# Fitting a nanobody to the helix and strand of a glutaredoxin subunit

How does a binder grip a surface where greasy side chains sit among acidic ones, beside the exposed backbone of a strand? It has to cover the nonpolar groups without crowding them, and find partners for the polar groups it shields from water. That is the problem posed by this site on the glutaredoxin subunit of a class Ib ribonucleoside-diphosphate reductase from Paenibacillaceae.

Target sequence: MSIKVYWREHCSQCKSVIEYFEEKKLPVDTIDVTYDQDKFQEMLSLGGIATPLIVIGEHVIHSFDRQKLDRMLEGVH

Starting nanobody (VHH): QVQLQESGGGLVQPGGSLRLSCAASGRSSNIHAMGWFRQAPGKGREFVASIGIITGRTDYTDSVKGRFTISRDNAKNTMYLQMNNLKPEDTATYYCARRDRIRPDNSPEYYDHWGQGTQVTVSS

Computed backbone of the complex, before any changes:
């Protein structure tokens, strides 16, 4: 199961999301959309208009909610 | 493609200091951390220090804590390793490396891009 985080510079919630996944020690693709138009368009195609955008498998999460993420990842191992 | 270029190595006496630089060039949107590794002759590559690109979090191997400081200049896309109070056991080729993904530890197999290395020699 893949996990992706789309992030940009000057995004405080992006830092929180990355710290969360570092604590979990899970492999996560951290995709910088700050200056990469192709990756920004990829994010938009998933329905993400703002960073952070969290993609876990087929699920797209538009905001950082630690309790929600904890519940989603609980059954992934 | 991402390219990494180290500089700042040299010969120094014990107790001396050096500052290594790693300039990154090329394009990649997958970036999570940069780090320094070192390799002495006949040994494997050993983790020295890392810095998270997004978080700024640093990590050090025990033998360099308090003597080495990793830092990054985001505007110049350059990473540094300030090495103080150098000892003969710090003698090695130092490599900068870049990790594109969150990984459970700093094992060298998790680093995706490597520089060519710069020699640091600590000798009387």
């Amino acid at each position: 199961m893949s996990i992706k985080v789309y992030w940009r510079e000057h995004c405080s919630q992006c830092k929180s999301v990355i710290e969360y996944f570092e604590e979990k020690k899970l492999p996560v693709d951290t995709i910088d959309v700050t200056y990469d138009q192709d990756k920004f368009q990829e994010m938009l195609s998933l329905g993400g208009i703002a960073t952070p955008l969290i993609v876990i498998g087929e699920h797209v999460i538009h905001s950082f909610d630690r309790q929600k993420l904890d519940r989603m990842l609980e059954g992934v191992h | 493609q991402v390219q990494l270029q180290e500089s700042g190595g040299g010969l120094v006496q014990p107790g001396g200091s050096l500052r290594l630089s790693c300039a990154a060039s090329g394009r990649s949107s997958n970036i999570h951390a940069m780090g320094w590794f070192r390799q002495a002759p006949g040994k494997g590559r050993e983790f020295v220090a890392s810095i998270g690109i997004i978080t700024g979090r640093t990590d050090y191997t025990d033998s360099v804590k308090g003597r080495f400081t990793i830092s990054r200049d985001n505007a110049k896309n350059t990473m540094y390793l300030q090495m103080n109070n150098l000892k003969p056991e710090d003698t090695a080729t130092y490599y900068c490396a870049r990790r594109d993904r969150i990984r459970p530890d700093n094992s060298p197999e998790y680093y995706d891009h490597w520089g060519q290395g710069t020699q640091v020699t600590v000798s009387s």

All structures and binding changes here come from a computational model judging predicted interfaces, and none is measured. Numbering runs sequentially along each chain, without an antibody scheme. A script chooses the mutations, always in the binder, and each design is built on the running best and compared with it.

## The binding loops across strand and helix

Design 1 is R27→M/R101→Y. The binder's R27, in CDR1, only grazes target Y35, while R101, in CDR3, lies against target D29 and forms a salt bridge with it. Does this pair leave the predicted affinity intact?

Result: No, predicted affinity drops, and the model finds no reliable way to place the binder. Tyrosine cannot supply a positive charge to the aspartate, which may matter, but the two mutations cannot be judged separately.

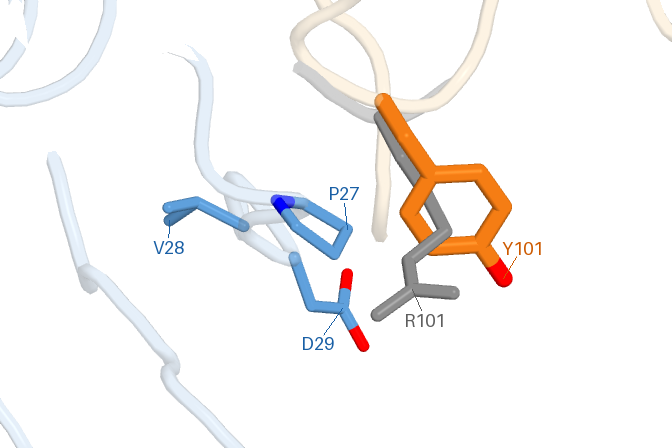
R101→Y near target P27, V28 and D29, with the old side chain gray, the new one orange and the target's residues blue. Dashes in these pictures mark polar contacts in a single prediction; the text follows the consensus of the predictions, so the two can differ.

Design 2 is T55→S, in CDR2, where the threonine rests on I18 and E19 of the target helix. Is this variant likely to gain or lose affinity?

Result: Likely neither, so the starting design remains the running best. S55 stays against target E19, leaves I18 and hydrogen-bonds to E22. The new polar contact plausibly offsets the packing lost with the methyl group.

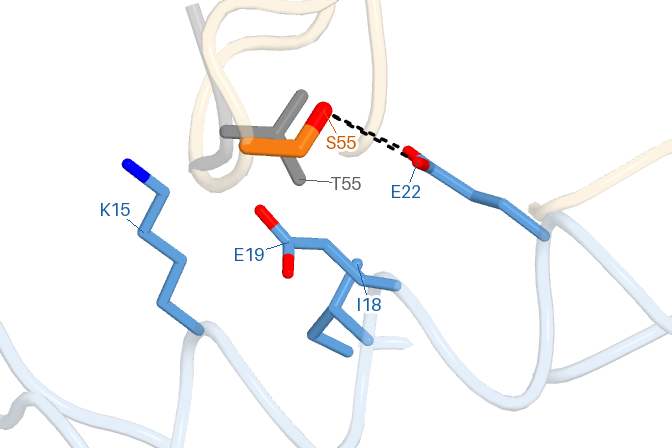
T55→S beside target K15, I18, E19 and E22.

Design 3 is S29→K/N30→V/R57→S. The binder's S29 pairs backbone to backbone with target D32, hydrogen-bonds to D36 and touches K39. Binder N30 brushes target T30 and I31, and binder R57 forms a salt bridge with target E22. Would these mutations hurt how the binder sticks in the model?

Result: Yes, they are predicted to hurt, and no convincing complex emerges. A lysine near target K39 could be repelled, and serine cannot replace the arginine's charge, but neither explanation is tested alone.

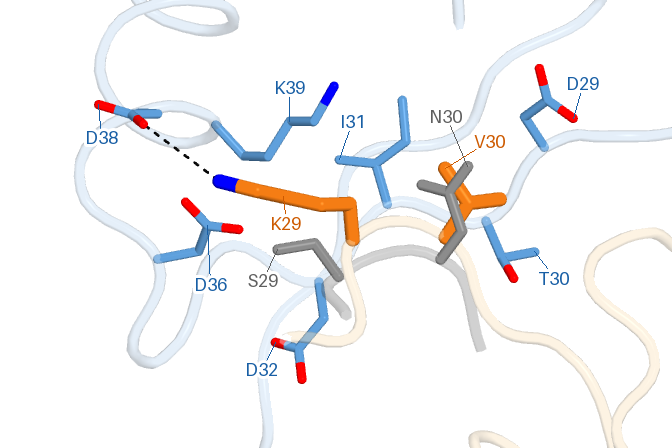
S29→K/N30→V near target T30, I31, D32, D36 and K39.

Design 4 is S29→V/I102→M/P104→S. Besides S29, with its bonds to target D32 and D36, this changes two CDR3 residues. Binder I102 nestles among target F21, E22, V28 and T30 and pairs its backbone with V28, while binder P104 skims target K25. Do these mutations affect modelled binding?

Result: They seem to: predicted binding weakens, and the binder's placement becomes uncertain. Valine has no hydroxyl, methionine is more flexible than isoleucine, and losing proline may loosen the loop. Any of these could contribute.

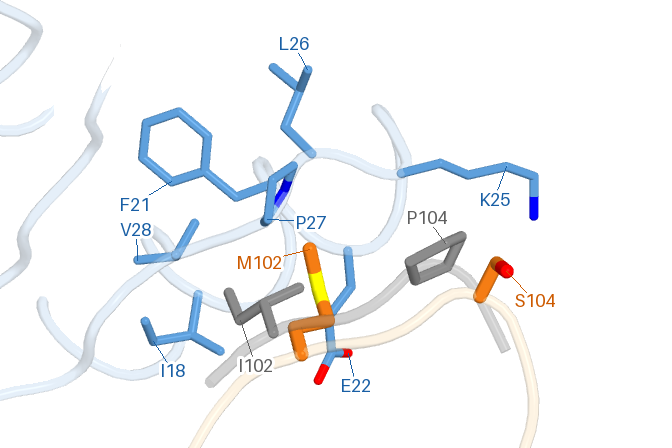
I102→M/P104→S near target F21, E22, K25 and V28.

## CDR2 and the patch around the target's tryptophan

Design 5 is G56→D, at a CDR2 position with no lasting contact with the target. Does it leave the predicted affinity intact?

Result: Yes, affinity is predicted to hold, and the running best is unchanged. D56 also stays clear of the target, which probably explains why an acid is tolerated near this acidic site. Elsewhere, binder I102 picks up contact with target I18.

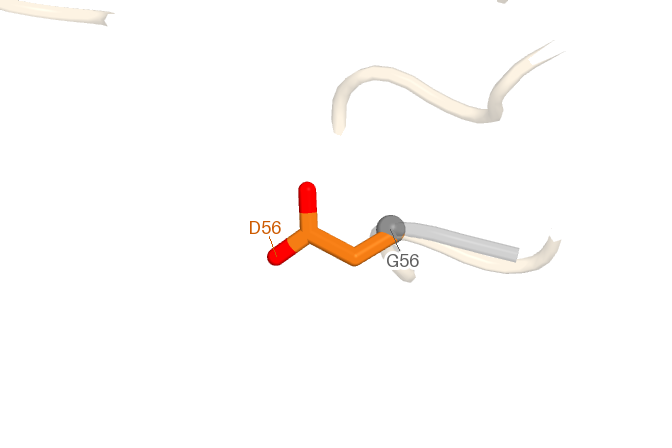
G56→D, with no target residue close enough to be drawn.

Design 6 is S29→N/I54→W/R57→H. The binder's I54 sits on a largely nonpolar patch formed by target W7, I18 and T30. Binder S29 bonds to target D32 and D36, and binder R57 pairs with target E22. Is the variant likely to gain or lose affinity?

Result: It is likely to lose affinity, and the model cannot settle on a binding arrangement. Tryptophan may be too bulky for the patch, although two polar contacts are altered at the same time.

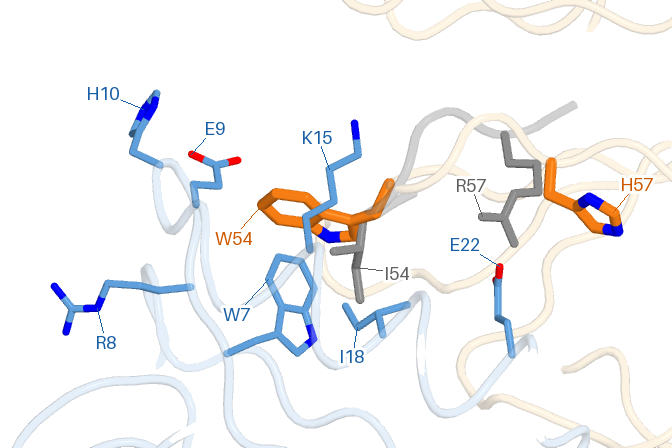
I54→W/R57→H near target W7, K15, I18 and E22.

Design 7 is I54→V alone, which shortens the side chain lying on target W7, I18 and T30 by one carbon. Would that hurt how the binder sticks in the model?

Result: No, it is predicted to help, and this design becomes the running best. V54 touches target W7, C14 and I18. Binder I53 now reaches target W7 too, and new hydrogen bonds link binder S29 to the backbone of target D32 and binder N30 to target D29. The smaller side chain may let the neighboring loops settle closer.

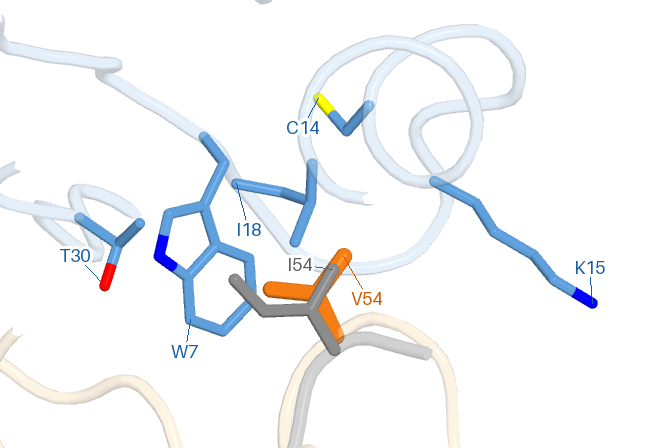
I54→V among target W7, C14, K15, I18 and T30.

Design 8 is V54→F/R101→W. Aromatic rings replace both the valine on target W7, C14 and I18 and the arginine paired with target D29. Do these mutations affect modelled binding?

Result: They seem to: predicted binding weakens sharply, with no dependable docking. Crowding at binder position 54 would agree with the earlier tryptophan and valine designs, but the loss of the salt bridge could also be responsible.

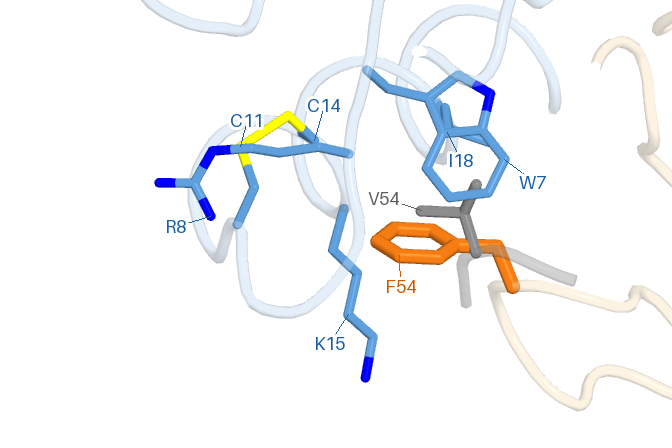
V54→F near target W7, C11, C14, K15 and I18.

## CDR1, CDR3 and the strand edge

Design 9 is R27→S/R101→G. It removes the arginine that grazes target Y35 and the one that forms a salt bridge with target D29. Does this leave the predicted affinity intact?

Result: Yes, predicted affinity is about the same, and the mutations are not kept. S27 has no steady partner, and G101 only brushes target V28 and T30. However, binder R103 takes over the salt bridge to target D29 and hydrogen-bonds to the backbone of V28. This may offset the other losses: binder N30's bond to target D29, binder I31's backbone pairing with target T30, and binder I53's contact with target W7. The acid seems able to accept an arginine from either position.

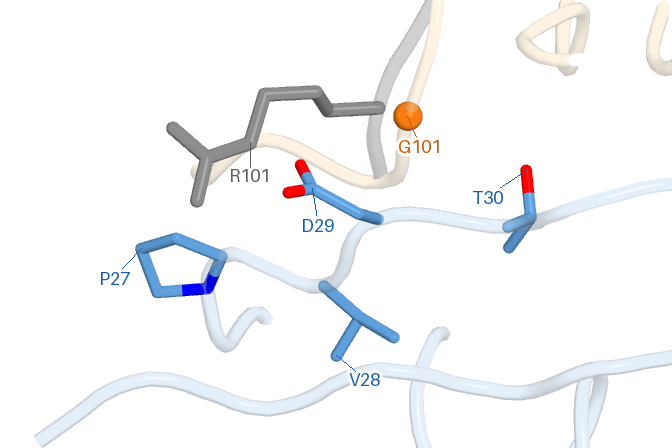
R27→S/R101→G, showing binder position 101 near target P27, V28, D29 and T30.

Design 10 is I31→Y, in CDR1. The binder's I31 holds target T30 through hydrogen bonds made by its backbone. Is this variant likely to gain or lose affinity?

Result: It is likely to lose affinity. Y31 keeps the same hydrogen bonds, so the contacts do not explain the drop. The larger ring may simply suit this part of the loop less well.

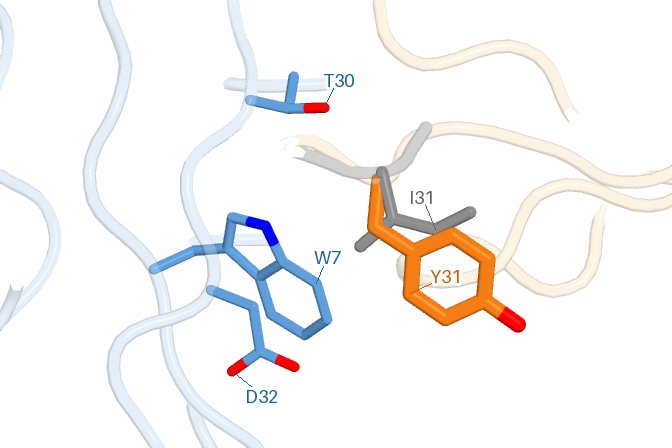
I31→Y near target W7, T30 and D32.

Design 11 is Y110→N/Y111→F. Both tyrosines lie late in CDR3, and neither makes steady contact with the target. Would replacing them hurt how the binder sticks in the model?

Result: No, it should actually help, according to the prediction, and both mutations join the running best. Neither new residue engages the target. In CDR2, T55 gains contact with target E19 and loses it with K15, while V54 leaves target C14. An indirect effect on loop shape is possible, but these shifts offer no clear explanation, and neither mutation can take the credit alone.

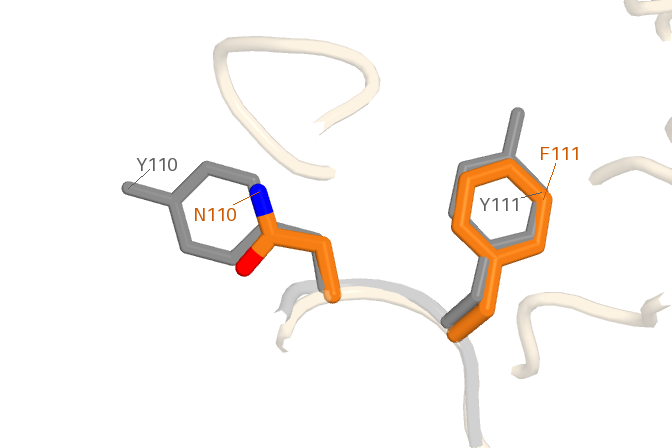
Y110→N/Y111→F, with no target residue near enough to be drawn.

Design 12 is R99→N, at a CDR3 position that has no regular partner on the target. Does it affect modelled binding?

Result: It doesn't appear to, and the running best stands. N99 makes no steady contact either. The hydrogen bond from binder N30 to target D29 disappears, which suggests that this bond contributes little.

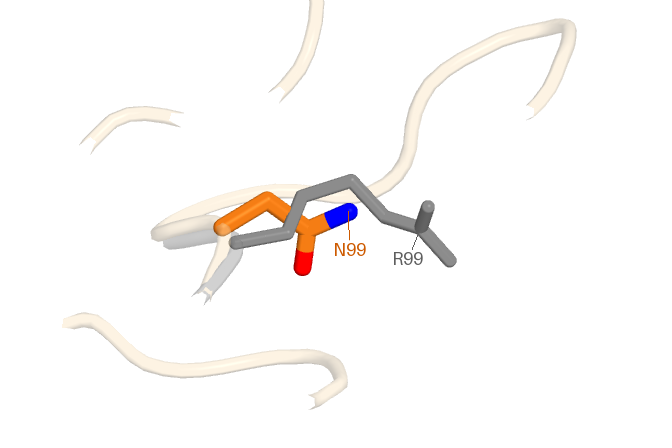
R99→N, with no target residue within drawing range.

Design 13 is I31→T/P104→G. The binder's I31 bonds through its backbone to target T30, and its P104 lightly touches target K25. Does the pair leave the predicted affinity intact?

Result: No, predicted affinity falls steeply, and the model gives no trustworthy complex. Threonine is more polar than isoleucine, and glycine is far more flexible than proline. Either could unsettle a loop that presents backbone groups to the target.

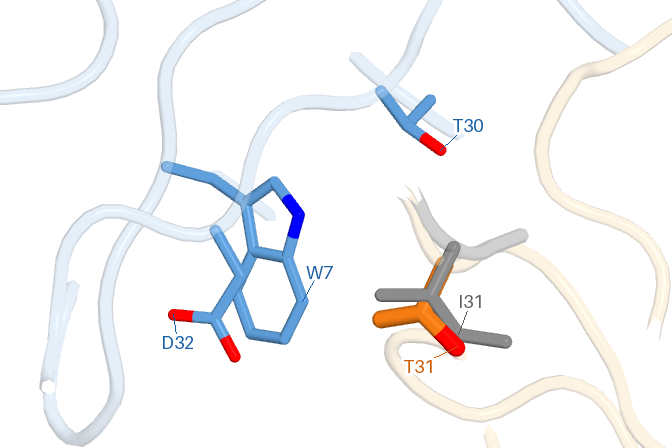
I31→T near target W7, T30 and D32.

## The helix face and the acidic side chains

Design 14 is T55→F/R101→K. The binder's T55 rests on target I18 and E19, while R101 lies against target P27 and D29 and forms a salt bridge with the latter. Is the variant likely to gain or lose affinity?

Result: It is likely to lose a great deal, and no clear binding mode remains. Phenylalanine may crowd a spot where serine and threonine both fit. Lysine keeps the charge but lacks arginine's flat, branched bonding group, so either mutation could be at fault.

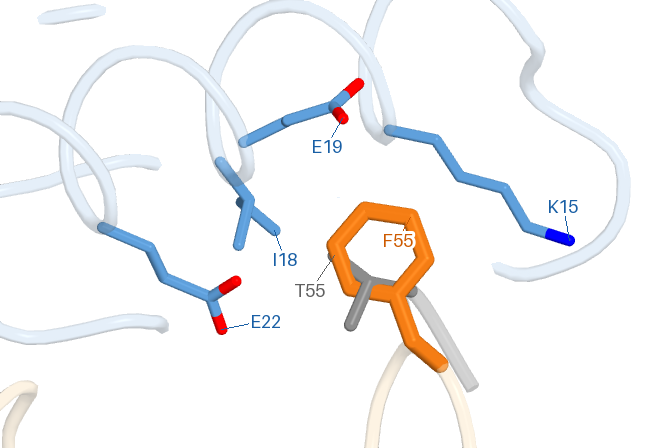
T55→F beside target K15, I18, E19 and E22.

Design 15 is R57→K/R101→L. These binder arginines form salt bridges with target E22 and D29, respectively. Would the mutations hurt how the binder sticks in the model?

Result: Yes, they are predicted to hurt badly, leaving the binder without a credible position. Leucine cannot pair with target D29 and, unlike glycine, might obstruct binder R103 from doing so. The shorter reach of K57 may also play a part.

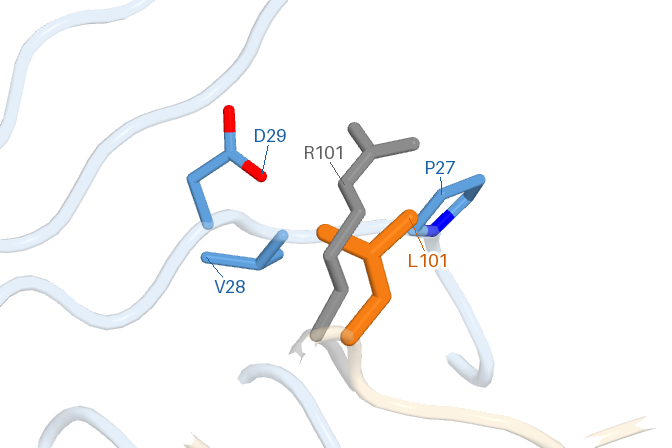
R101→L near target P27, V28 and D29.

Design 16 is T55→S/G56→D/R99→N. The binder's T55 lies on target I18 and E19, whereas G56 and R99 have no steady contacts. Each mutation has made little difference alone in an earlier design. Do they affect modelled binding together?

Result: They seem to: predicted binding improves, and all three enter the running best. S55 touches target E19 and hydrogen-bonds to E22, while D56 and N99 stay off the target. Binder R57 loses its salt bridge to target E22, binder N30 its bond to target D29, and binder R101 its contact with target P27. The serine may stand in for R57, but it makes the same bond in design 2 without a gain, so the contacts do not fully explain the improvement.

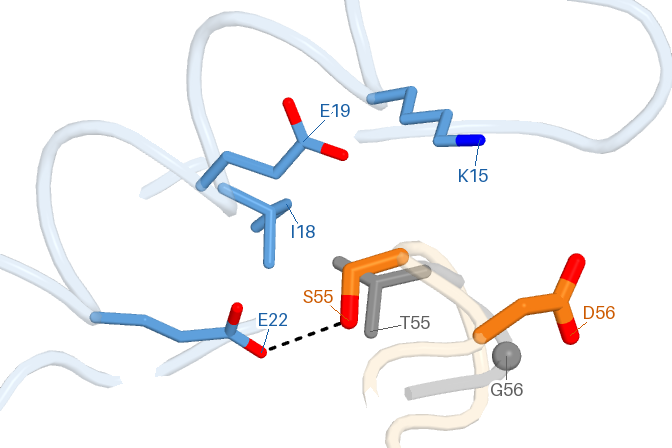
T55→S/G56→D beside target K15, I18, E19 and E22.

Design 17 is V54→I, which restores the original residue where the valine now touches target W7, K15 and I18. Does it leave the predicted affinity intact?

Result: No, predicted affinity drops. I54 touches the same target residues, so the difference probably lies in how snugly it fits. As in design 7, the model prefers valine.

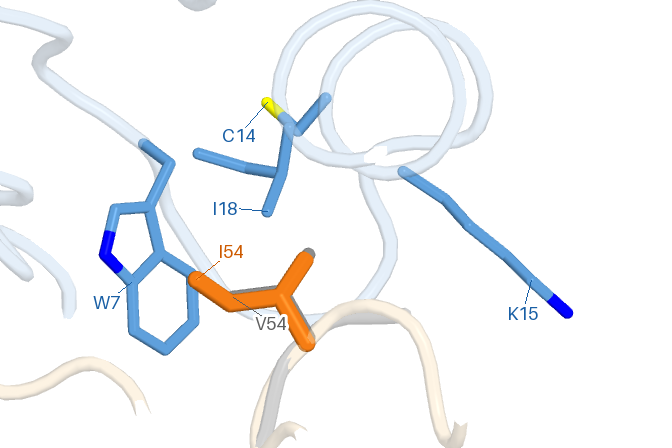
V54→I among target W7, C14, K15 and I18.

Design 18 is R27→N/I53→M/R101→M. The binder's R27 grazes target Y35, its I53 rests on target W7, and its R101 pairs with target D29. Is the variant likely to gain or lose affinity?

Result: It is likely to lose affinity by a wide margin. N27 and M53 have no steady contacts, and binder V54 leaves target K15. M101 lies along target P27, V28 and D29 but cannot form a salt bridge. The lost charge pair and the lost contact with target W7 are both plausible causes.

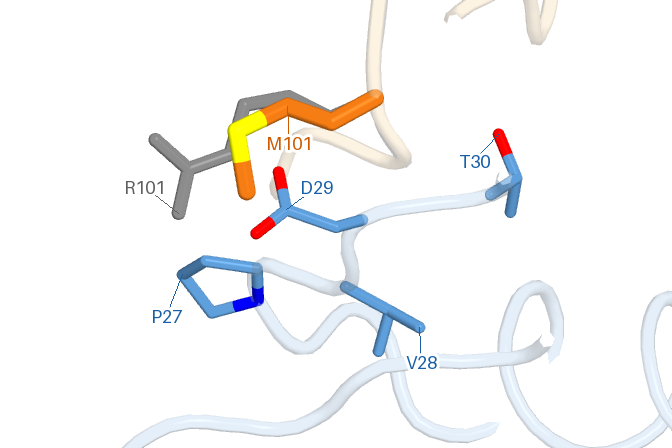
R101→M near target P27, V28, D29 and T30.

## What this target wants from a binder

The best overall is design 16, which carries I54→V/T55→S/G56→D/R99→N/Y110→N/Y111→F. It is predicted to bind far better than the starting nanobody, and its modelled interface is confident.

Final sequence: QVQLQESGGGLVQPGGSLRLSCAASGRSSNIHAMGWFRQAPGKGREFVASIGIVSDRTDYTDSVKGRFTISRDNAKNTMYLQMNNLKPEDTATYYCARNDRIRPDNSPENFDHWGQGTQVTVSS

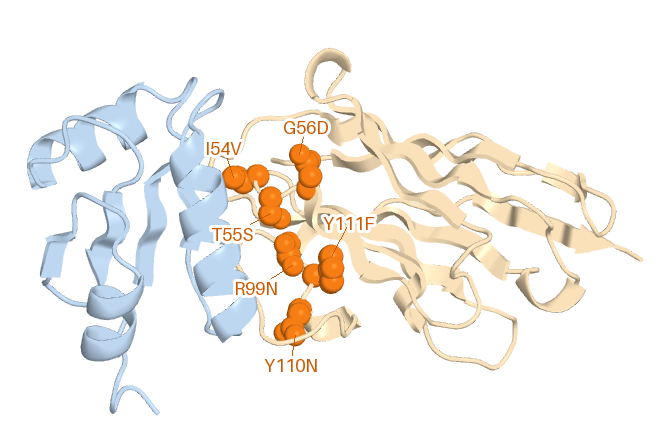
The whole final complex, with the target pale blue, the binder pale orange and the side chains that differ from the start shown as orange spheres.

The predictions favor a binder that pairs its backbone with the target's strand edge, using S29 against target D32, I31 against target T30 and I102 against target V28. Serine at binder position 29 also offers a hydroxyl to target D36, and isoleucine does better than tyrosine at position 31.

On the nonpolar patches, the predictions favor compact aliphatic side chains. Binder V54 fits against target W7, K15 and I18, and its advantage over isoleucine is the best-supported preference here. Binder I53 also covers target W7, while binder I102 sits among target F21, E22, V28 and T30, though neither is varied alone.

The target's acids appear to want polar partners. Binder H32 and the small S55 hydrogen-bond to target E22, so a salt bridge from R57 is not required. Target D29 pairs with binder R101, and the only design that replaces this residue without a predicted loss has R103 taking its place.

The predictions argue against aromatic bulk at binder position 31 and against leaving target D29 without an arginine. Large rings at binder positions 54 and 55, and replacements for S29 or P104, also fare poorly, though always alongside other mutations. Positions away from the target still deserve attention, since the changes at binder 110 and 111 improve predicted binding without a steady contact of their own.